Student: The target is a secretion system C-terminal sorting domain-containing protein from Bacteroidota, possibly just one domain of it.

Target sequence: MDKHLTVYPISTGDQLNVFATEELSCIRVMDMGGNVLTTTDNLHGKHDTMDIGSLPSATYIVEVTFQDKRTCRSVFVKM

Starting antibody Fv: VH: DVQLQESGPSLVKPSQTLSLTCSVTGDSISNRGWSWIRKFPGNRLEYMGFVNKIDIILYNPSLKSRISITRDTSKNQYYLDLNSVTTEDTATYYCANVHGAYWGQGTLVTVSA VL: DIVLTQSPATLSVTPGNSVSLSCRASQSIGRALHWYQQKSHESPRLLIKYTSTLESGIPSRFSGSGSGTDFTLSINSVETEDFGMYFCQQVLNLPFTFGGGTKLEIK

A model of the two together, with the target as the first chain:
């Protein structure tokens, strides 16, 4: 079960770009402790941009749910 | 205030499963994320993985086929299972919160025939 | 994996003098670096978060600097309680790798 999730934290900006080779359904962003900070549901397509400008500089987790209900998780840093 | 204590066997035979418990006092484990870290002879530290308060679990990729981290909120404990151990898994094992502010005292596990 | 190389391996210092410990990353990690102290038979103690943020309860003689690939932990006027091992850790990507450590010992 492979998924293709690429994330780019914007070092000078306030955006997180999420790229995938499969159709996205939902994206959650949380801190390392598991406090969910942002959820975007009802997605379609293989790319979405999220506003992370309000997040303090730290390491976060992004969780992607695809249309076929597979999930993938990765860490990223907001600068 | 928050205190962590590792427990489990100090000696494990090769090919067996290494199983450790971290007991947490001073806070509920449902409030934080929790990690396992090990220190090999020669002072090399290795991050093993974490579980957070909504059961998101991420592992060190080099261990992914052998490792399991779980928790039991009713006992205020979380656990490490490492399958198919070899002598290369001999290390001091630490539990810690994900931010690194609280650590257990560590427990030495020796893998030997 | 992101490799962290710490230098020197051992640093001998007379109490009262100041020292700097180096950590170099194999690729840019921005500011995603922590510093820990570990004394013999003790657990690691978090000193510095995200390059330069001092952890609560850590003396102000500790400071951190750097970005990208080159990072420094500085101890101004070393005290006898500061002797022990120091490790850097990158927190950019899993696995959150550690450096090999620098031993700070009395001269």

Where is the site?

Tutor: It spans strands bearing Met30, Thr59, Ile61, Arg73, Val75 and Val77, the loop from Asp31 to Asn35, and loop residues such as Ser57 and Met79. Antibody residues carry HC or LC, for heavy or light chain, and are numbered sequentially along each; unprefixed residues are the target's. Every structure and binding effect here, however plausible, is only a prediction.

Student: Does HC L58V + LC L92I favour or disfavour binding?

Tutor: It is predicted to disfavour binding. In CDR-H2, HC Leu58 grazes Arg73 and Val75, and the shorter valine loses that reach. In CDR-L3, LC Ile92 rests on Val77 as leucine does. Either mutation could be responsible.

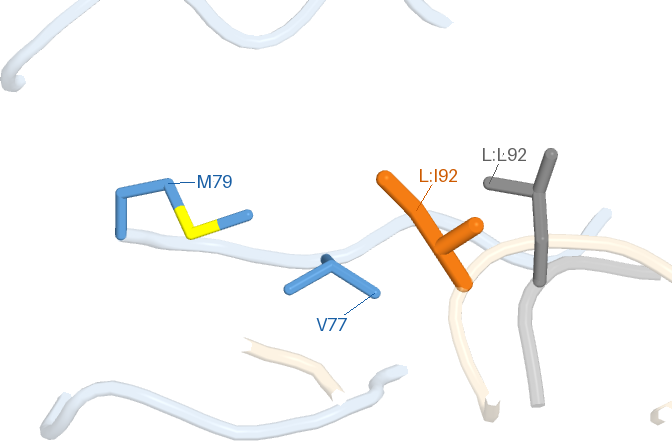
LC L92I near Val77 and Met79, with the old side chain gray, the new one orange and target residues blue. Only one of the repeated predictions is pictured each time, with dashes for its possible hydrogen bonds; the description keeps to bonds found in a majority of the models.

Student: Is HC I54H + LC I29L an improvement or a regression?

Tutor: A large predicted regression, with no reliable binding pose. HC Ile54 in CDR-H2 lies against Met30, while LC Ile29 in CDR-L1 has no lasting target contact. A polar histidine may suit the methionine poorly, but the leucine could also disturb its own loop.

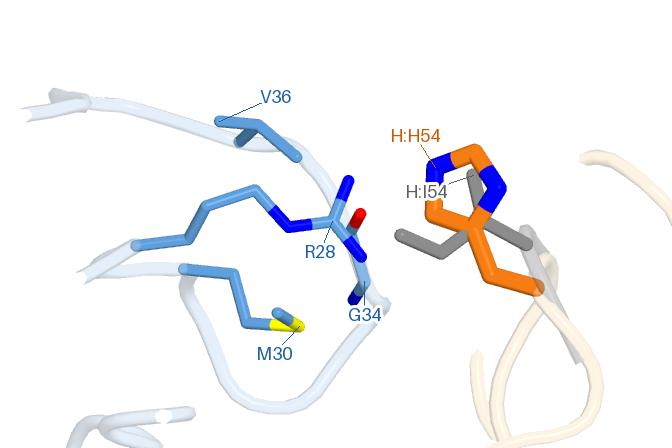
HC I54H with Arg28, Met30, Gly34 and Val36.

Student: Would you tag HC G33D + LC Y50R better, worse or a tie?

Tutor: Far worse in the prediction, which finds no convincing pose. LC Tyr50 in CDR-L2 contacts Ala58 and hydrogen-bonds to Thr59, including its backbone. HC Gly33 in CDR-H1 just brushes the target's Gly33. Arginine may fail to replace the ring, or aspartate may crowd the target loop.

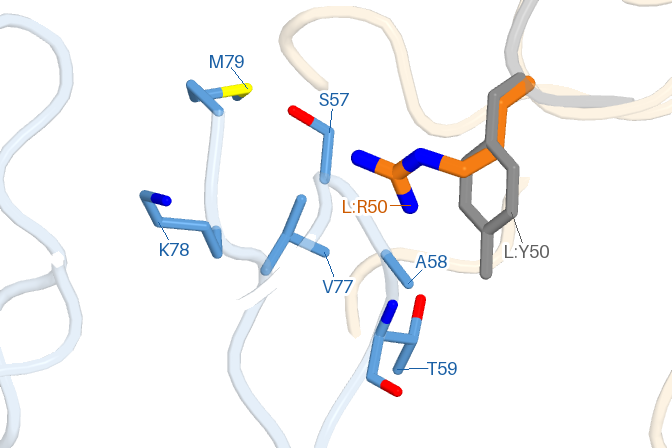
LC Y50R laid onto the earlier pose, with Ser57, Ala58, Thr59, Val77, Lys78 and Met79.

Student: Is LC F96D predicted to be the better binder?

Tutor: No, it is predicted far worse, with no dependable pose. LC Phe96 in CDR-L3 covers Met32 and Val75. Aspartate presumably gives up that packing and puts a charge against nonpolar side chains.

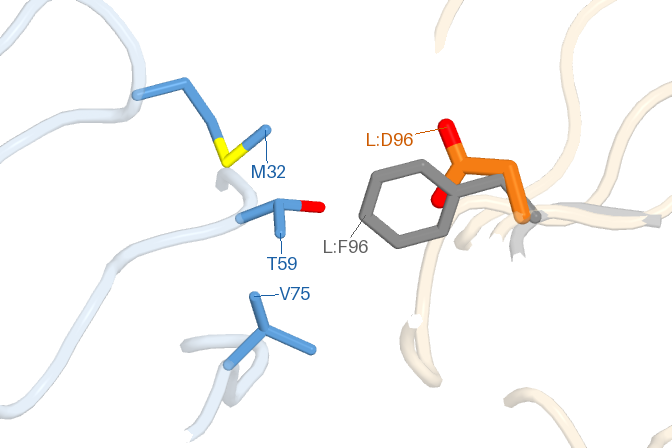
LC F96D laid onto the earlier pose, with Met32, Thr59 and Val75.

Student: Does LC R31L bind worse than the running best?

Tutor: No, it is expected to bind about the same. LC Arg31 in CDR-L1 only skims Met79, whereas leucine packs against it. Extra contact at this edge seems to be worth little.

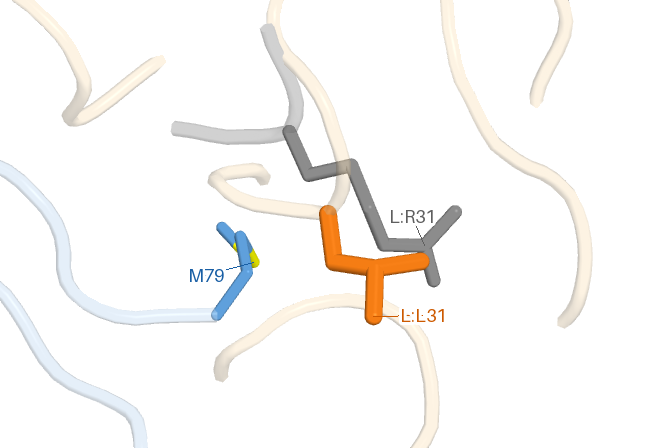
LC R31L beside Met79.

Student: What does LC V91N do for binding?

Tutor: It strongly disfavours predicted binding. LC Val91 in CDR-L3 hydrogen-bonds to Thr59 through its backbone. Asparagine also makes a backbone bond there, but the pose shifts. Despite new contacts with Met32 and Pro56, HC Phe50 leaves Ile61, HC Asn52 leaves Gly34 and HC Ile56 leaves Met30. The polar side chain may fit poorly here.

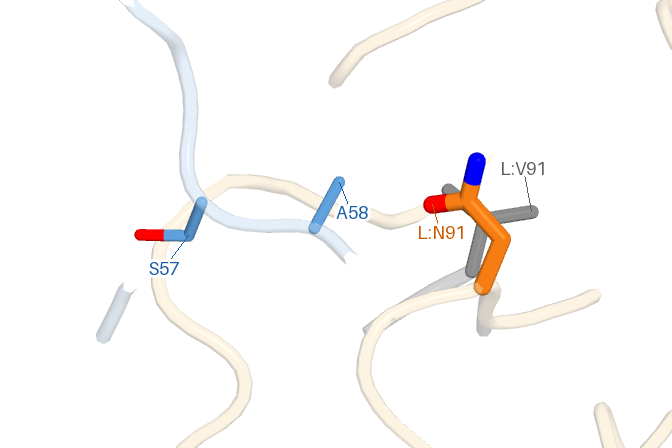
LC V91N near Ser57 and Ala58, with the old binder laid onto the new pose.

Student: Is HC V98N a step forward or back?

Tutor: A predicted step back. HC Val98 in CDR-H3 sits against Met32. Asparagine keeps that contact and adds a hydrogen bond to the Met32 backbone, which probably fails to repay the cost of taking an amide out of water.

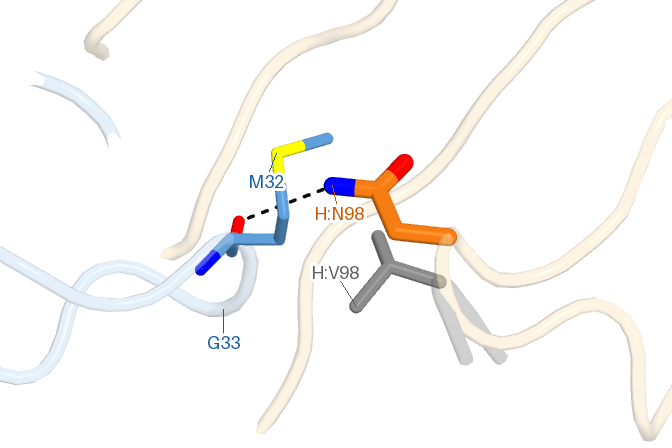
HC V98N with the target's Met32 and Gly33.

Student: Better, worse or a tie for LC G30D?

Tutor: Better, as modelled, so it becomes the running best. This CDR-L1 position hardly reaches Met79 as either glycine or aspartate, though LC Tyr50 now packs against Met79. Replacing glycine might steady the loop, but the contacts don't clearly explain the gain.

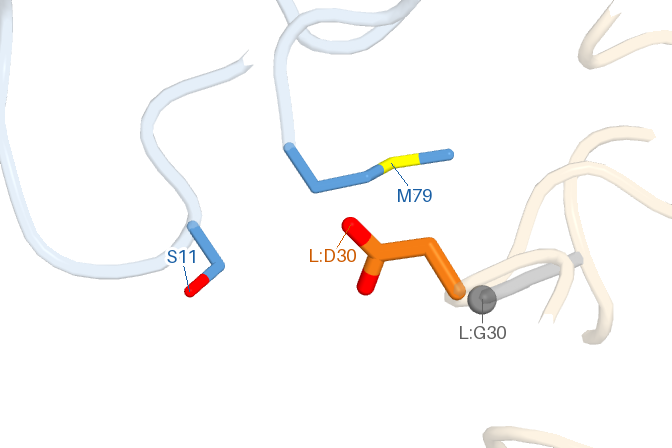
LC G30D with Ser11 and Met79.

Student: With LC G30D carried forward, is HC I56F the better binder?

Tutor: No, it is predicted to be comparable and is set aside. HC Ile56 in CDR-H2 touches Met30, Ile61 and Arg73, and phenylalanine trades Met30 for Val75. The pose shifts, giving HC Asn52 a hydrogen bond to the Met32 backbone and HC Ile54 one to Arg73, while other contacts with Ile61, Gly34 and Met79 lapse. Gains and losses seem to cancel.

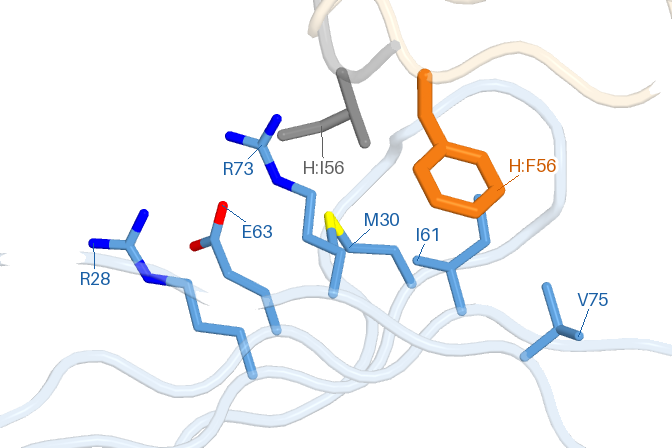
HC I56F among Arg28, Met30, Ile61, Glu63, Arg73 and Val75.

Student: Is the antibody a worse binder after HC K53F?

Tutor: Yes, far worse by prediction, and no trustworthy pose emerges. HC Lys53 in CDR-H2 makes a backbone-to-backbone hydrogen bond with the target's Gly33, lies along Gly34 and Asn35, and hydrogen-bonds to Asn35. A rigid ring has no polar tip and may also push the backbones apart.

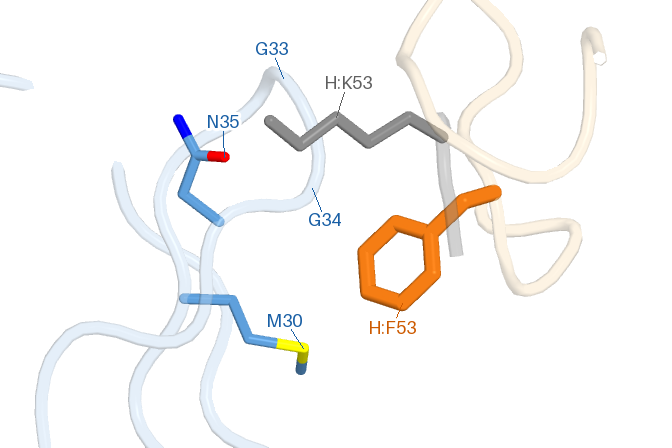
HC K53F with the target's Met30, Gly33, Gly34 and Asn35.

Student: Does LC N93Q help or hinder binding?

Tutor: Neither, according to the prediction. Asparagine and glutamine at this CDR-L3 position both just graze Val75, so the longer amide finds nothing new.

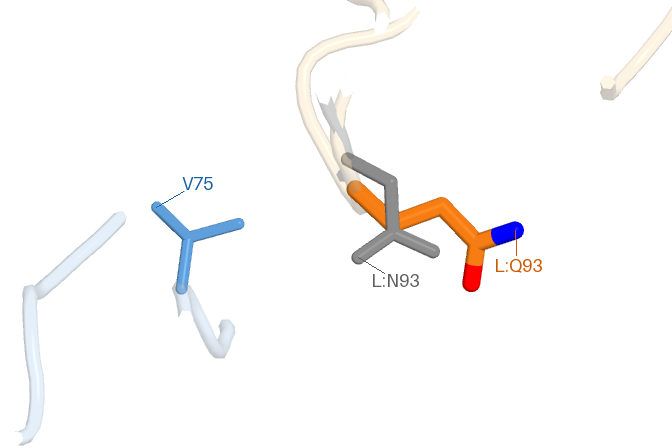
LC N93Q beside Val75.

Student: Is HC I56F + LC V91G an improvement or a regression?

Tutor: A predicted improvement, and the new running best. HC Phe56 again trades Met30 for Val75. LC Gly91 loses valine's backbone bond to Thr59 and only brushes Ala58 and Thr59. As the pose shifts, HC Asn52 bonds to the Met32 backbone, HC Ile54 reaches Arg73 and HC Leu58 settles on Val75, while other contacts with Ile61, Gly34 and Met79 go.

Since HC I56F alone ties, the glycine makes the difference, at least alongside HC Phe56. Given asparagine's poor showing there, having no side chain may let CDR-L3 fit the strand better. Its neighbour LC Leu92 now pairs its backbone with that of Thr59.

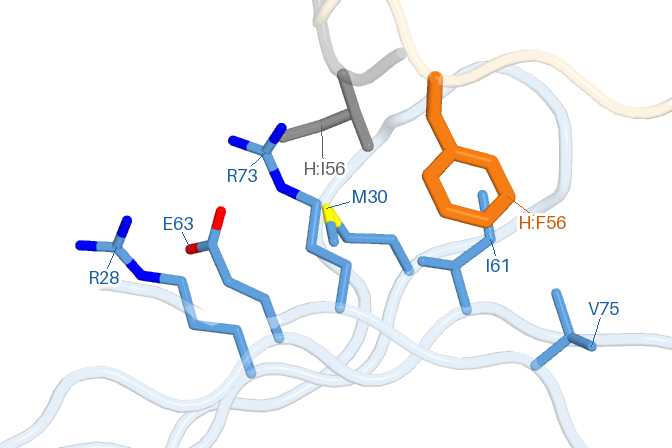
HC I56F, from the double mutant, among Arg28, Met30, Ile61, Glu63, Arg73 and Val75.

Student: Keeping both of those, how would you tag HC F50L?

Tutor: A predicted tie, so HC Phe50 stays. Either side chain at this CDR-H2 position meets Met32, suggesting that nonpolar contact matters more than the ring. New contacts elsewhere, including a hydrogen bond from HC His99 to Asp31, bring no net gain.

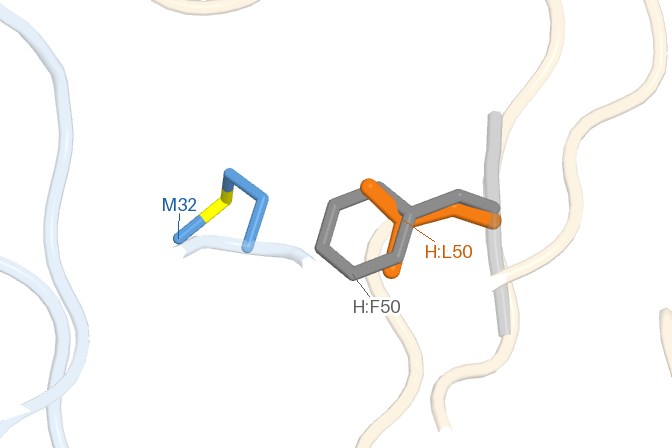
HC F50L against Met32.

Student: Does HC F56I + LC F96H come out ahead?

Tutor: No, it is predicted worse. HC Ile56 keeps Ile61 and Arg73 but loses Val75. LC Phe96 now lies on Met32 and Thr59; histidine keeps Met32 and hydrogen-bonds to Thr59. However, HC Val98 leaves Met32, LC Asn93 leaves Val77, and the backbone pairing with Thr59 passes from LC Leu92 to LC Gly91. Polarity beside Met32 may again be costly, though the two mutations can't be separated.

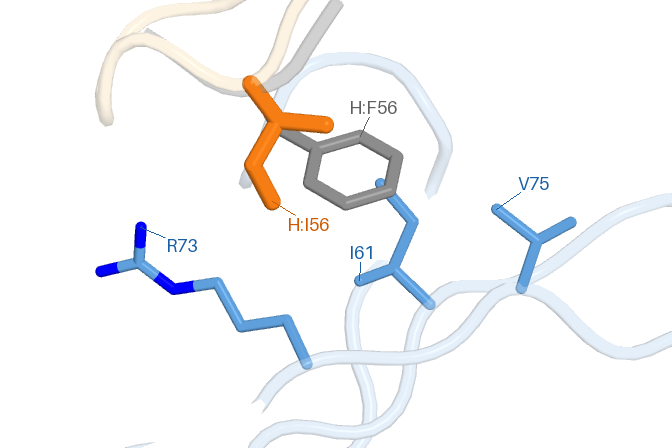
HC F56I with Ile61, Arg73 and Val75.

Student: Does HC I54V + LC N93Q bind worse than the running best?

Tutor: No, its computed binding is about the same. HC Val54 keeps isoleucine's contacts with Met30 and Arg73 and adds a backbone hydrogen bond to Arg73. LC Asn93 now rests on Val77, whereas glutamine only skims Val77 and Thr59. These small differences may offset each other.

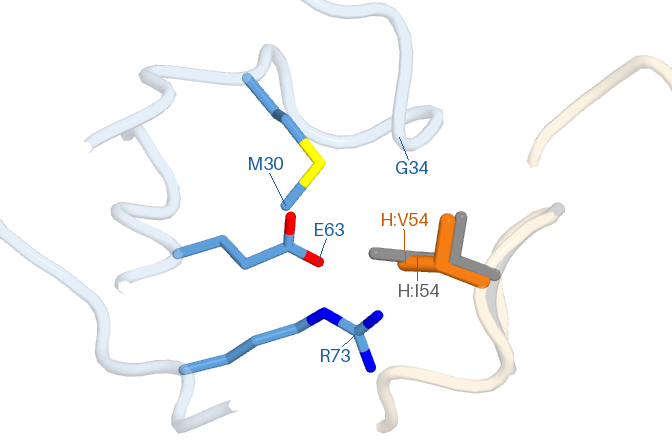
HC I54V with Met30, Gly34, Glu63 and Arg73.

Student: Which design is best overall?

Tutor: The one with LC G30D + HC I56F + LC V91G. It is predicted to bind far better than the start, with a confidently modelled interface in which LC Asp30 hydrogen-bonds to Ser57.

Final sequence: VH: DVQLQESGPSLVKPSQTLSLTCSVTGDSISNRGWSWIRKFPGNRLEYMGFVNKIDFILYNPSLKSRISITRDTSKNQYYLDLNSVTTEDTATYYCANVHGAYWGQGTLVTVSA VL: DIVLTQSPATLSVTPGNSVSLSCRASQSIDRALHWYQQKSHESPRLLIKYTSTLESGIPSRFSGSGSGTDFTLSINSVETEDFGMYFCQQGLNLPFTFGGGTKLEIK

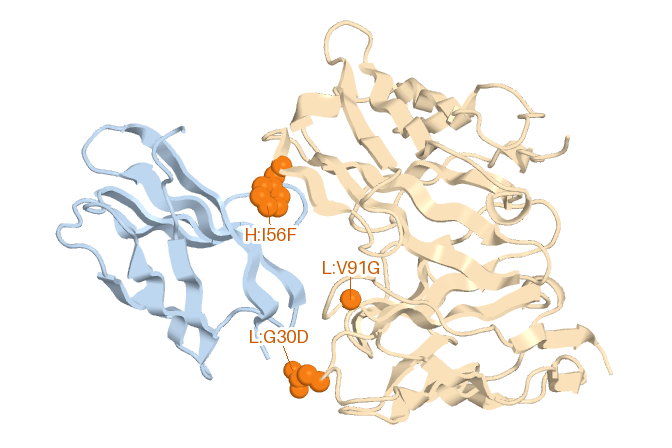
The final complex, with the target pale blue, the binder pale orange and side chains that differ from the start as orange spheres.

Student: So what does this target want from a binder?

Tutor: The predictions favour nonpolar side chains around Met32: phenylalanine at LC 96, valine at HC 98, and phenylalanine or leucine at HC 50. They favour HC Lys53 along the target's Gly33 to Asn35, with HC Asn52 bonding to the Met32 backbone. The patch of Met30, Ile61, Arg73 and Val75 suits isoleucine or valine at HC 54, with HC Phe56 and HC Leu58 alongside.

Near Ser57 and Thr59, they favour LC Asp30 and, in the company of HC Phe56, LC Gly91, with LC Leu92 pairing backbones with Thr59. LC Tyr50 is safest kept, although its only replacement comes paired with another mutation. LC 31 and LC 93 tolerate the changes tried.

They disfavour a ring at HC 53, asparagine at LC 91, and charged or polar replacements at LC 96 and HC 98, even ones that add a hydrogen bond.